A protein surface made largely of apolar helical side chains poses a problem of fit: a partner must exclude water from it without crowding it, and must accommodate the polar groups scattered across it and around its rim. The site studied here, on a Rap1a immunity protein domain-containing protein from Rhodobacterales, was of this kind. Every structure and every effect on binding described below came from computational prediction, and none was measured.

The target sequence, possibly a single domain of the protein, was: MAVTGLAICPQVSLAEGFTGKDFSAWPVESQDSFIQTSVTMAGVVLTQLQPEKSTCIDKWYIGEGRRAERDAYIRETIIAYSNFHPSGTLLAILVEACGSLK

The starting design, an 81-residue minibinder, was: QKKKKSIKEILKNALKIFYEFIKNDKFKKEVIKYTMEFFLELLSEIVDEDDEDAARFIKRLFKKYRETGDPEELIEFIDSQ

Here is the predicted structure of the unmutated complex.
């Protein structure tokens, strides 16, 4: 409901939808692995395509020792939007932090 | 941009780096599966719709990945393109 700026792309792939509820059932270390790998890969791919966005993401995610805080925020947000795909929620978080990726 | 770093080449390199990373984290197969989904969704967000070749390439990646759910097979598919 309060999906402001989130690009929700419902995966109509019925057999194996992945949601924030599914994510919430993972062990914390698995949740951390998803978050850290996803944000890292966003930074890597953006280095070649939109280097200013890559810099913004690195600064937002790691800058000033905030990684633990950002991990918690991302985790809590994904879990709060339990009906939505975590990929969409995470993308929306990055867009809110650093602007459109287009 | 004269040196033509095609979006395909950038994507291939990023996927290869990602693949090396996930090989070290094999015990979390389900995590790897959905992290790859995030990566494909990210690429869809980045790619300009006017770049028909890149847009079609991403659609083929999604289709291949939905068929297999296997990152290694996706890397092999990309190398064959």
């Amino acid at each position: 409901m309060a999906v402001t700026g989130l690009a929700i792309c419902p995966q109509v792939s019925l057999a194996e939808g992945f949601t924030g509820k599914d994510f919430s059932a993972w062990p914390v270390e698995s949740q951390d692995s998803f978050i850290q790998t996803s944000v890292t890969m966003a930074g890597v791919v953006l280095t070649q395509l939109q280097p200013e966005k890559s810099t913004c993401i690195d600064k937002w995610y790691i800058g000033e020792g905030r990684r633990a805080e950002r991990d918690a925020y991302i985790r809590e947000t994904i879990i709060a939007y339990s009906n939505f795909h975590p990929s969409g929620t995470l993308l929306a978080i990055l867009v809110e932090a650093c602007g459109s990726l287009k | 941009q004269k040196k033509k770093k095609s979006i395909k080449e950038i994507l291939k390199n990023a996927l290869k780096i990602f693949y090396e990373f996930i090989k070290n984290d094999k015990f979390k197969k389900e995590v790897i599966k959905y992290t790859m989904e995030f990566f494909l969704e990210l690429l869809s967000e980045i790619v300009d719709e006017d770049d028909e070749d890149a847009a079609r390439f991403i659609k083929r990646l999604f289709k291949k990945y939905r068929e297999t759910g296997d990152p290694e097979e996706l890397i092999e598919f990309i190398d064959s393109q």

The binder met the target through its first two helices. The first lay along target T37, M41, V45 and L49, while the second ran from target W26, past F34 and L91, to L46 and L101. Each mutant was made from the best design so far, termed the incumbent, and compared with it.

The Y34→E change was predicted to be roughly neutral for binding. In the binder's second helix, tyrosine had rested against target F18 and W26. Glutamate kept these neighbours and also reached target F34, so its methylene groups may have stood in for part of the ring. The starting design remained the incumbent.

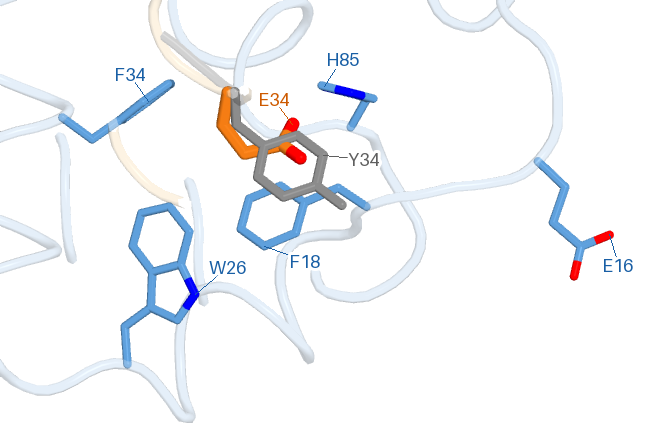
Y34→E beside target F18, W26 and F34, with the old side chain in gray, the new one in orange and target residues in blue. Throughout, dashed lines are the polar contacts of just the one model drawn; some don't hold up in repeat predictions, and the text doesn't count them.

Carrying I46→K, the binder was expected to attach much less firmly. Isoleucine, at the far end of the second helix, had lain against target L46 and L49. Lysine retained both and added hydrogen bonds to target Q50 and the backbone of target L101, but binder E30, F38 and E45 each lost packing. The new bonds apparently could not repay the cost of setting a long, charged side chain among leucines, and the mutant was discarded.

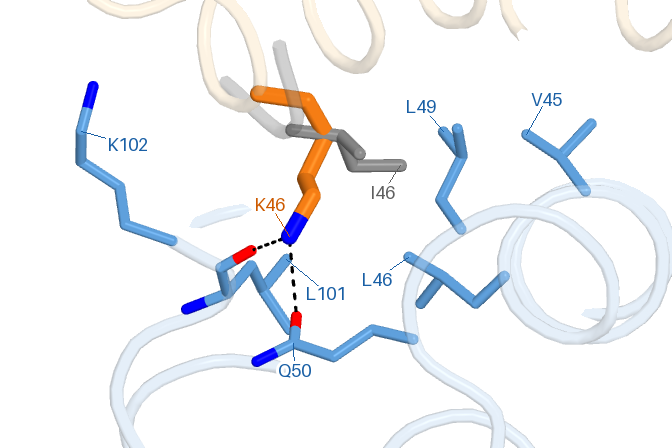
I46→K among target L46, L49, Q50 and L101.

E41→G + I46→F impaired predicted binding and was also set aside. Glycine gave up the glutamate's contact with target L91, while phenylalanine extended beyond the two leucines to target Q50, L101 and K102. Binder L42 also lost its hold on target L91. Either the flexibility of glycine within a helix or the bulk of the ring could have been responsible.

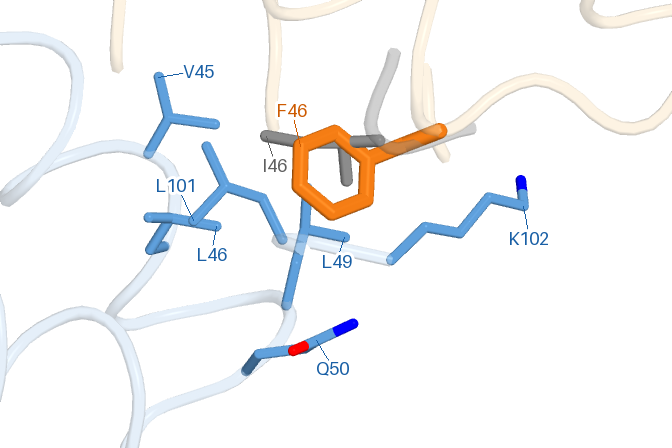
I46→F with target L46, L49, Q50, L101 and K102.

With F38→Y + F39→Y, modelled binding went down. Binder F38 had occupied a pocket formed by target F34, S38, S87, L90 and L91, and binder F39 had covered target M41 and V45. The tyrosines preserved these contacts, and Y38 gained a hydrogen bond to the backbone of target S38. Burying hydroxyl groups in mostly apolar surroundings may have cost more than that bond returned, though neither change was tested alone. Both phenylalanines stayed.

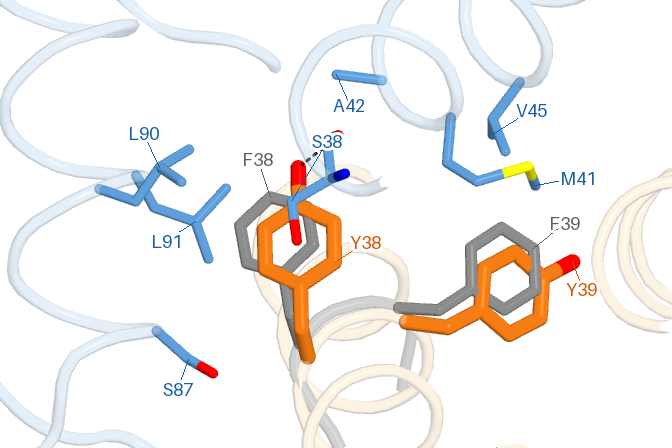
F38→Y + F39→Y against target S38, M41, V45, S87, L90 and L91.

The F38→P variant's predicted binding fell far short of the incumbent's, which was retained. No reliable arrangement of the complex emerged, so new contacts could not be assigned. Proline would be expected both to vacate much of the pocket and, lacking an amide hydrogen, to disturb the second helix.

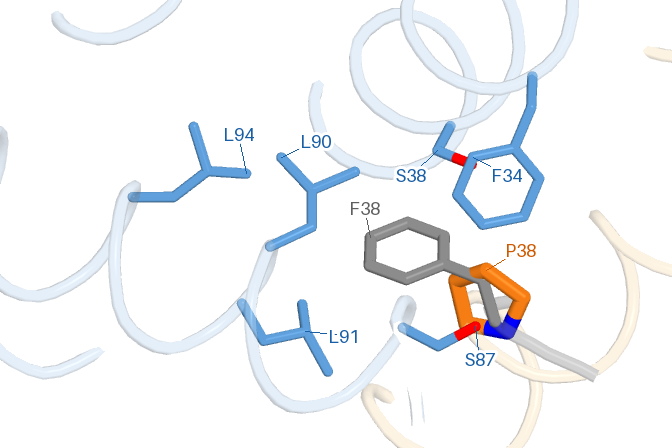
F38→P at the site lined by target F34, S38, S87, L90 and L91.

The A14→L + L43→F changes were predicted to help binding. In the first helix, alanine had touched only target V45, whereas leucine also reached target Q48. In the second, L43 had merely grazed target V45, and phenylalanine settled against it. The larger apolar side chains plausibly filled spare room around that valine, although their shares could not be separated here. This mutant became the incumbent.

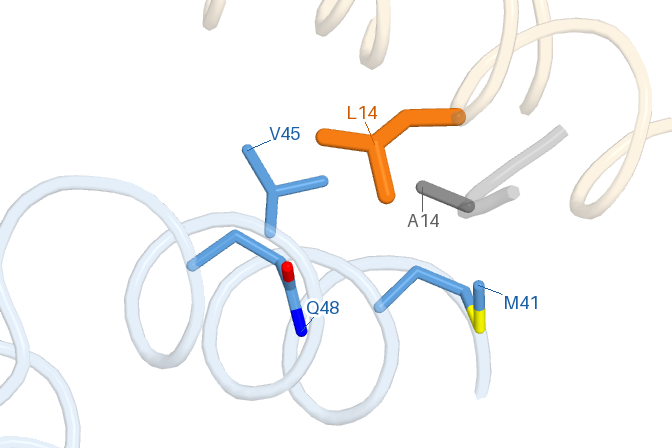
A14→L near target M41, V45 and Q48.

Carrying I46→V, the binder was computed to attach more firmly, and the change was adopted. Valine, shorter by one carbon, kept the contacts with target L46 and L49, and binder I10 gained one with target Q48. Taken with the lysine and phenylalanine mutants, this suggested a position suited to a compact apolar residue, although the contacts alone did not account for the gain.

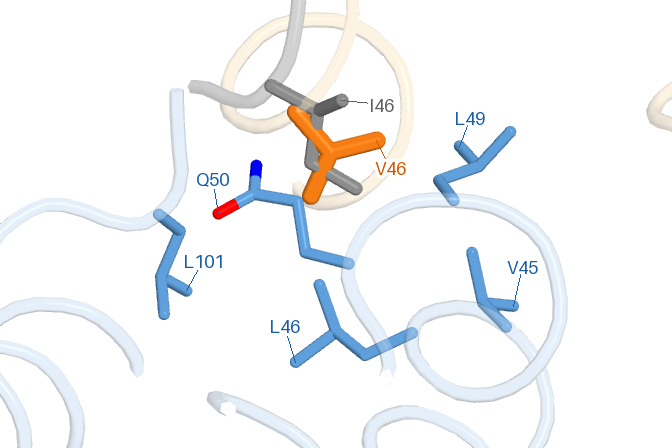
I46→V beside target L46 and L49.

L14→A + V31→I severely impaired predicted binding, and neither change was kept. Alanine still touched target V45, but nearby binder F18 lost target V44 and V45. Early in the second helix, V31 had fitted against target W26, S30 and F34; isoleucine exchanged F34 for S33, and binder E30 lost its hydrogen bond to target W26. Both helices thus appeared less well seated.

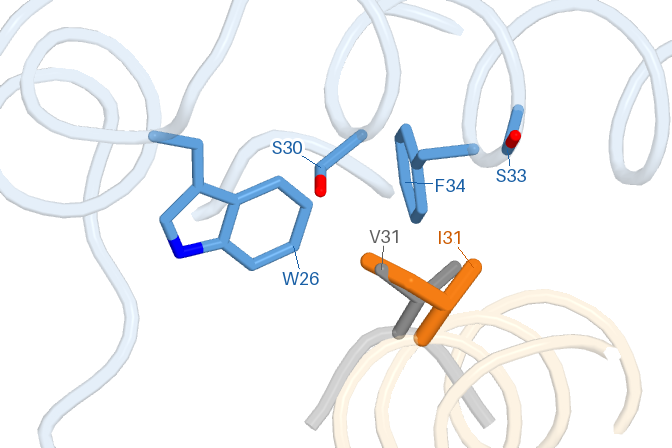
V31→I with target W26, S30, S33 and F34.

For I22→M, computed binding went up. Late in the first helix, isoleucine had scarcely reached target T37, whereas methionine packed against it, with no other contacts altered. The longer, unbranched side chain probably closed a small gap, and the mutant became the incumbent.

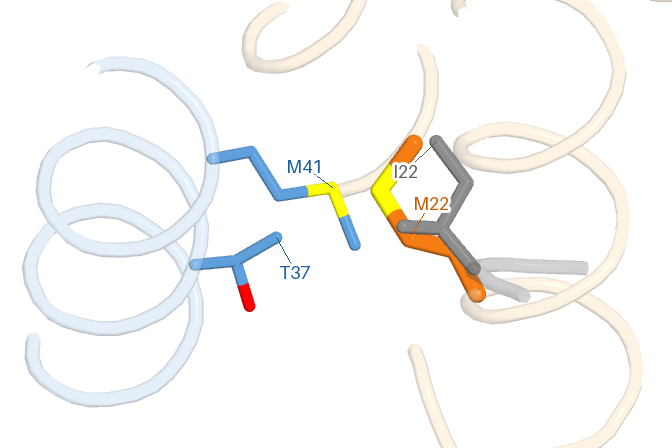
I22→M near target T37 and M41.

The F38→N variant was predicted to underperform the incumbent by a wide margin and was rejected. As with proline, the complex could not be modelled with confidence. Asparagine retains its backbone hydrogen, so the likeliest shared cause was loss of the large apolar ring from the pocket between target F34, L90 and L91.

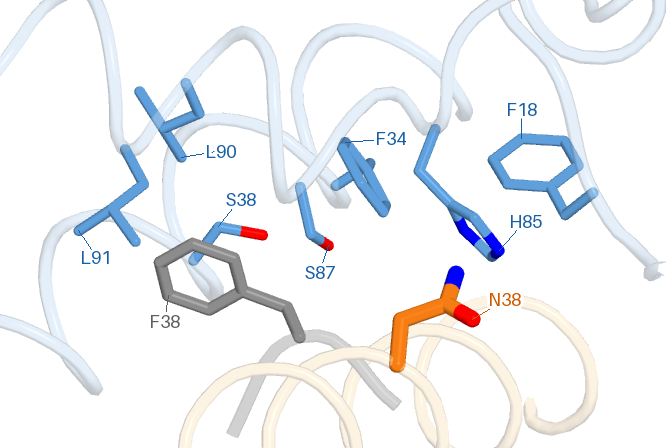
F38→N at the site formed by target F34, S38, S87, L90 and L91.

The V31→I change, made alone, was predicted to hurt binding. Isoleucine stayed against target W26 and S30 but again lost target F34, as though the extra carbon prevented a close fit, and valine was retained. The penalty was smaller than when L14→A accompanied it, which implied that binder L14 contributed too, although the two mutants came from different incumbents.

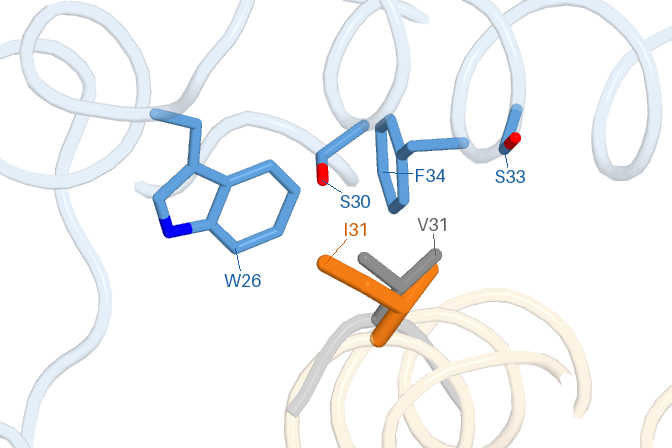
V31→I beside target W26, S30 and F34.

Carrying F18→Y + E37→Y, the binder was expected to attach with about equal firmness. In the first helix, F18 had lain on target M41 and V44, and tyrosine shifted to target T37 and M41. In the second, E37 had hydrogen-bonded to target H85; tyrosine gave up that bond but packed against H85 and reached target A15 and E16. Both changes may have been tolerated, or their effects may have cancelled. The incumbent stood.

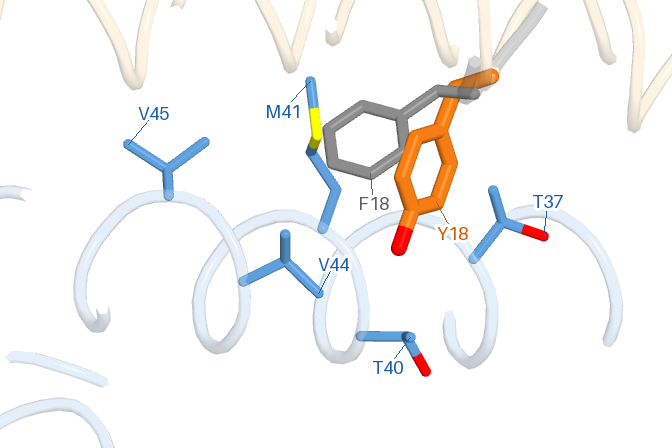
F18→Y over target T37, M41 and V44.

F18→L impaired modelled binding and was dropped. Leucine held target M41 but lost target V44, and new contacts from binder F39 to target S38 and V45 did not compensate. Since tyrosine had also lost V44 without an overall penalty, albeit in a double mutant, the breadth of an aromatic ring may have mattered more than that particular contact.

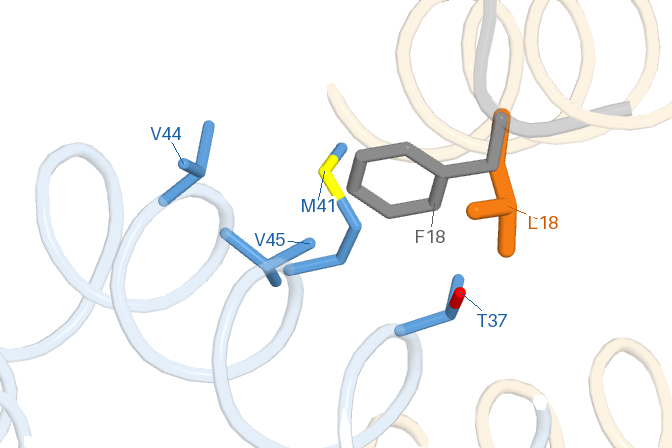
F18→L over target M41 and V44.

With E45→V, predicted binding rose, giving a new incumbent. Near the end of the second helix, glutamate had packed on target L101, while valine only brushed target L91, L101 and K102. The contacts therefore did not explain the gain. One possibility was that removing a carboxylate from beside the leucines relieved a desolvation cost.

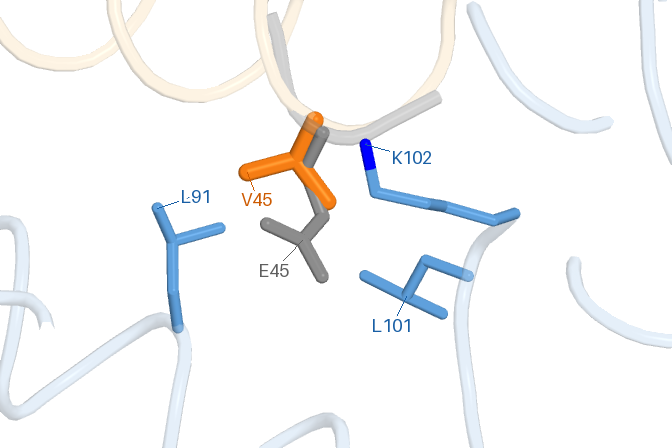
E45→V near target L91, L101 and K102.

The Y34→E variant, made now from this incumbent, underperformed it in predicted binding and was not kept. Glutamate again touched target F18, W26 and F34, and the backbone of binder F38 gained a hydrogen bond to target S87. This time, however, binder E30 and E37 lost their hydrogen bonds to target W26 and H85. Tolerance of a glutamate between these two acidic residues seemed to depend on the rest of the interface.

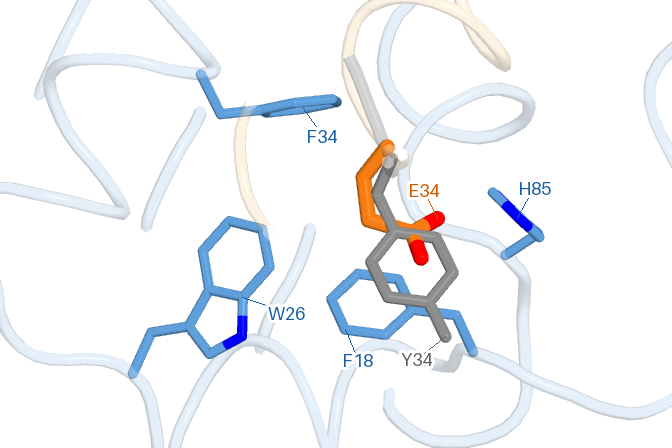
Y34→E among target F18, W26, F34 and H85.

The T35→V change was predicted to hurt binding. Threonine, in the second helix, had packed on target T37. Valine, similar in shape but without the hydroxyl, added target F34, as did binder Y34, while binder F38 lost that contact. The more apolar residue may have disturbed the seating of F38, and threonine stayed.

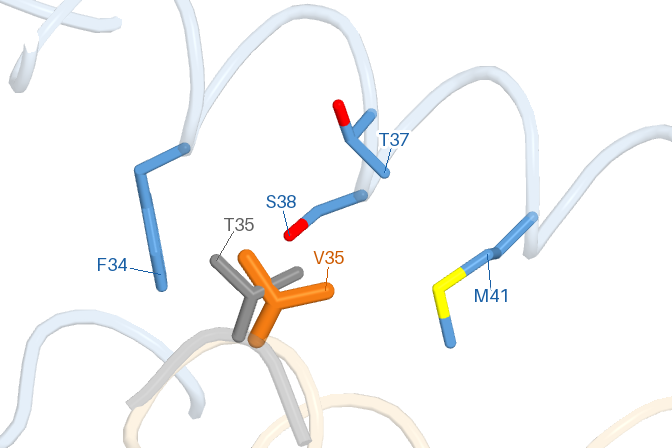
T35→V beside target F34 and T37.

Carrying E30→Q, the binder was computed to attach about as firmly as before, leaving the incumbent in place. At the start of the second helix, glutamate had both packed on and hydrogen-bonded to target W26, which glutamine hardly touched. This peripheral interaction appeared to be worth little, perhaps because water competed for it.

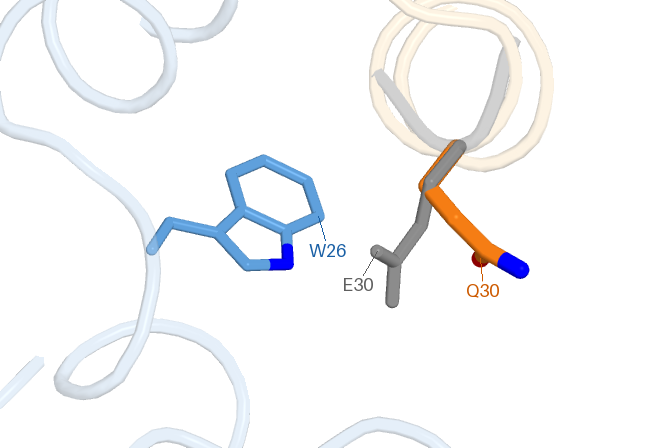
E30→Q next to target W26.

K5→L did not appreciably move predicted binding and was not adopted. The position lay in a loop near the binder's N-terminus, where neither lysine nor leucine made lasting contact with the target, so the added apolar surface had no partner there.

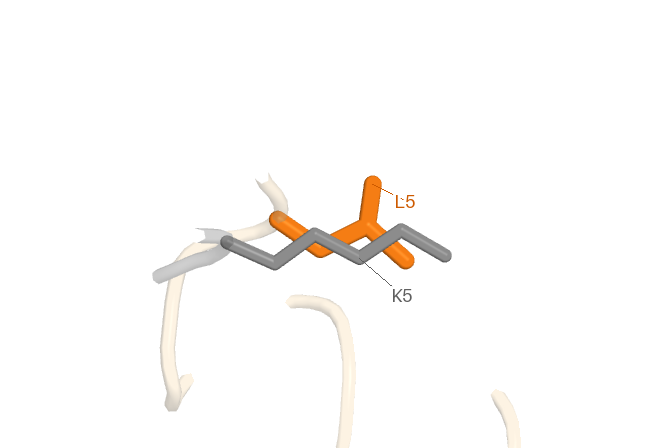
K5→L, with no target residue close enough to be drawn.

The best design overall carried A14→L + I22→M + L43→F + E45→V + I46→V. It was predicted to bind far better than the starting design, through a confidently modelled interface.

Its sequence was: QKKKKSIKEILKNLLKIFYEFMKNDKFKKEVIKYTMEFFLELFSVVVDEDDEDAARFIKRLFKKYRETGDPEELIEFIDSQ

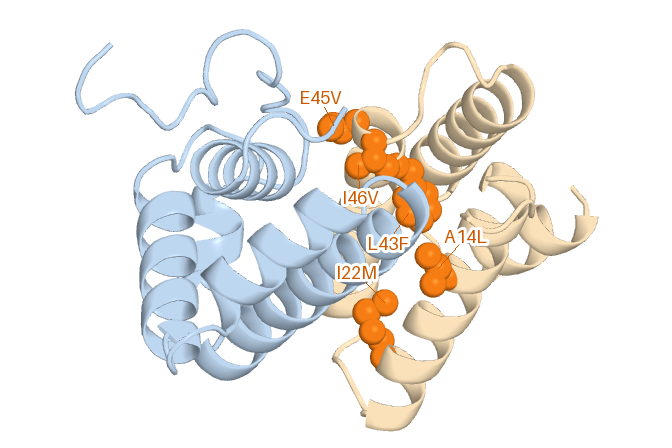
The final complex, with the target in pale blue, the binder in pale orange and the side chains that differ from the start as orange spheres.

For this target, the predictions favored a continuous apolar face with side chains closely matched to the available space. Its clearest anchor was binder F38, in the pocket of target F34, S38, S87, L90 and L91, where proline and asparagine were strongly disfavored. Binder L14, F18, F39, L42 and F43 together covered the patch around target M41, V44 and V45, with an aromatic ring preferred at position 18, and a flexible methionine at binder position 22 reached target T37. Compact valines suited binder position 31, against target W26 and F34, and position 46, against target L46 and L49. Valine was also preferred to glutamate at binder position 45, while Y34 and T35 were best left in place. The predictions argued against extra bulk at binder positions 31 and 46, a lysine among the target's leucines, and paired tyrosines at binder positions 38 and 39. They also cautioned against judging a change by its hydrogen bonds, which were gained in several mutants modelled to bind less well and, at binder position 30, lost without evident cost.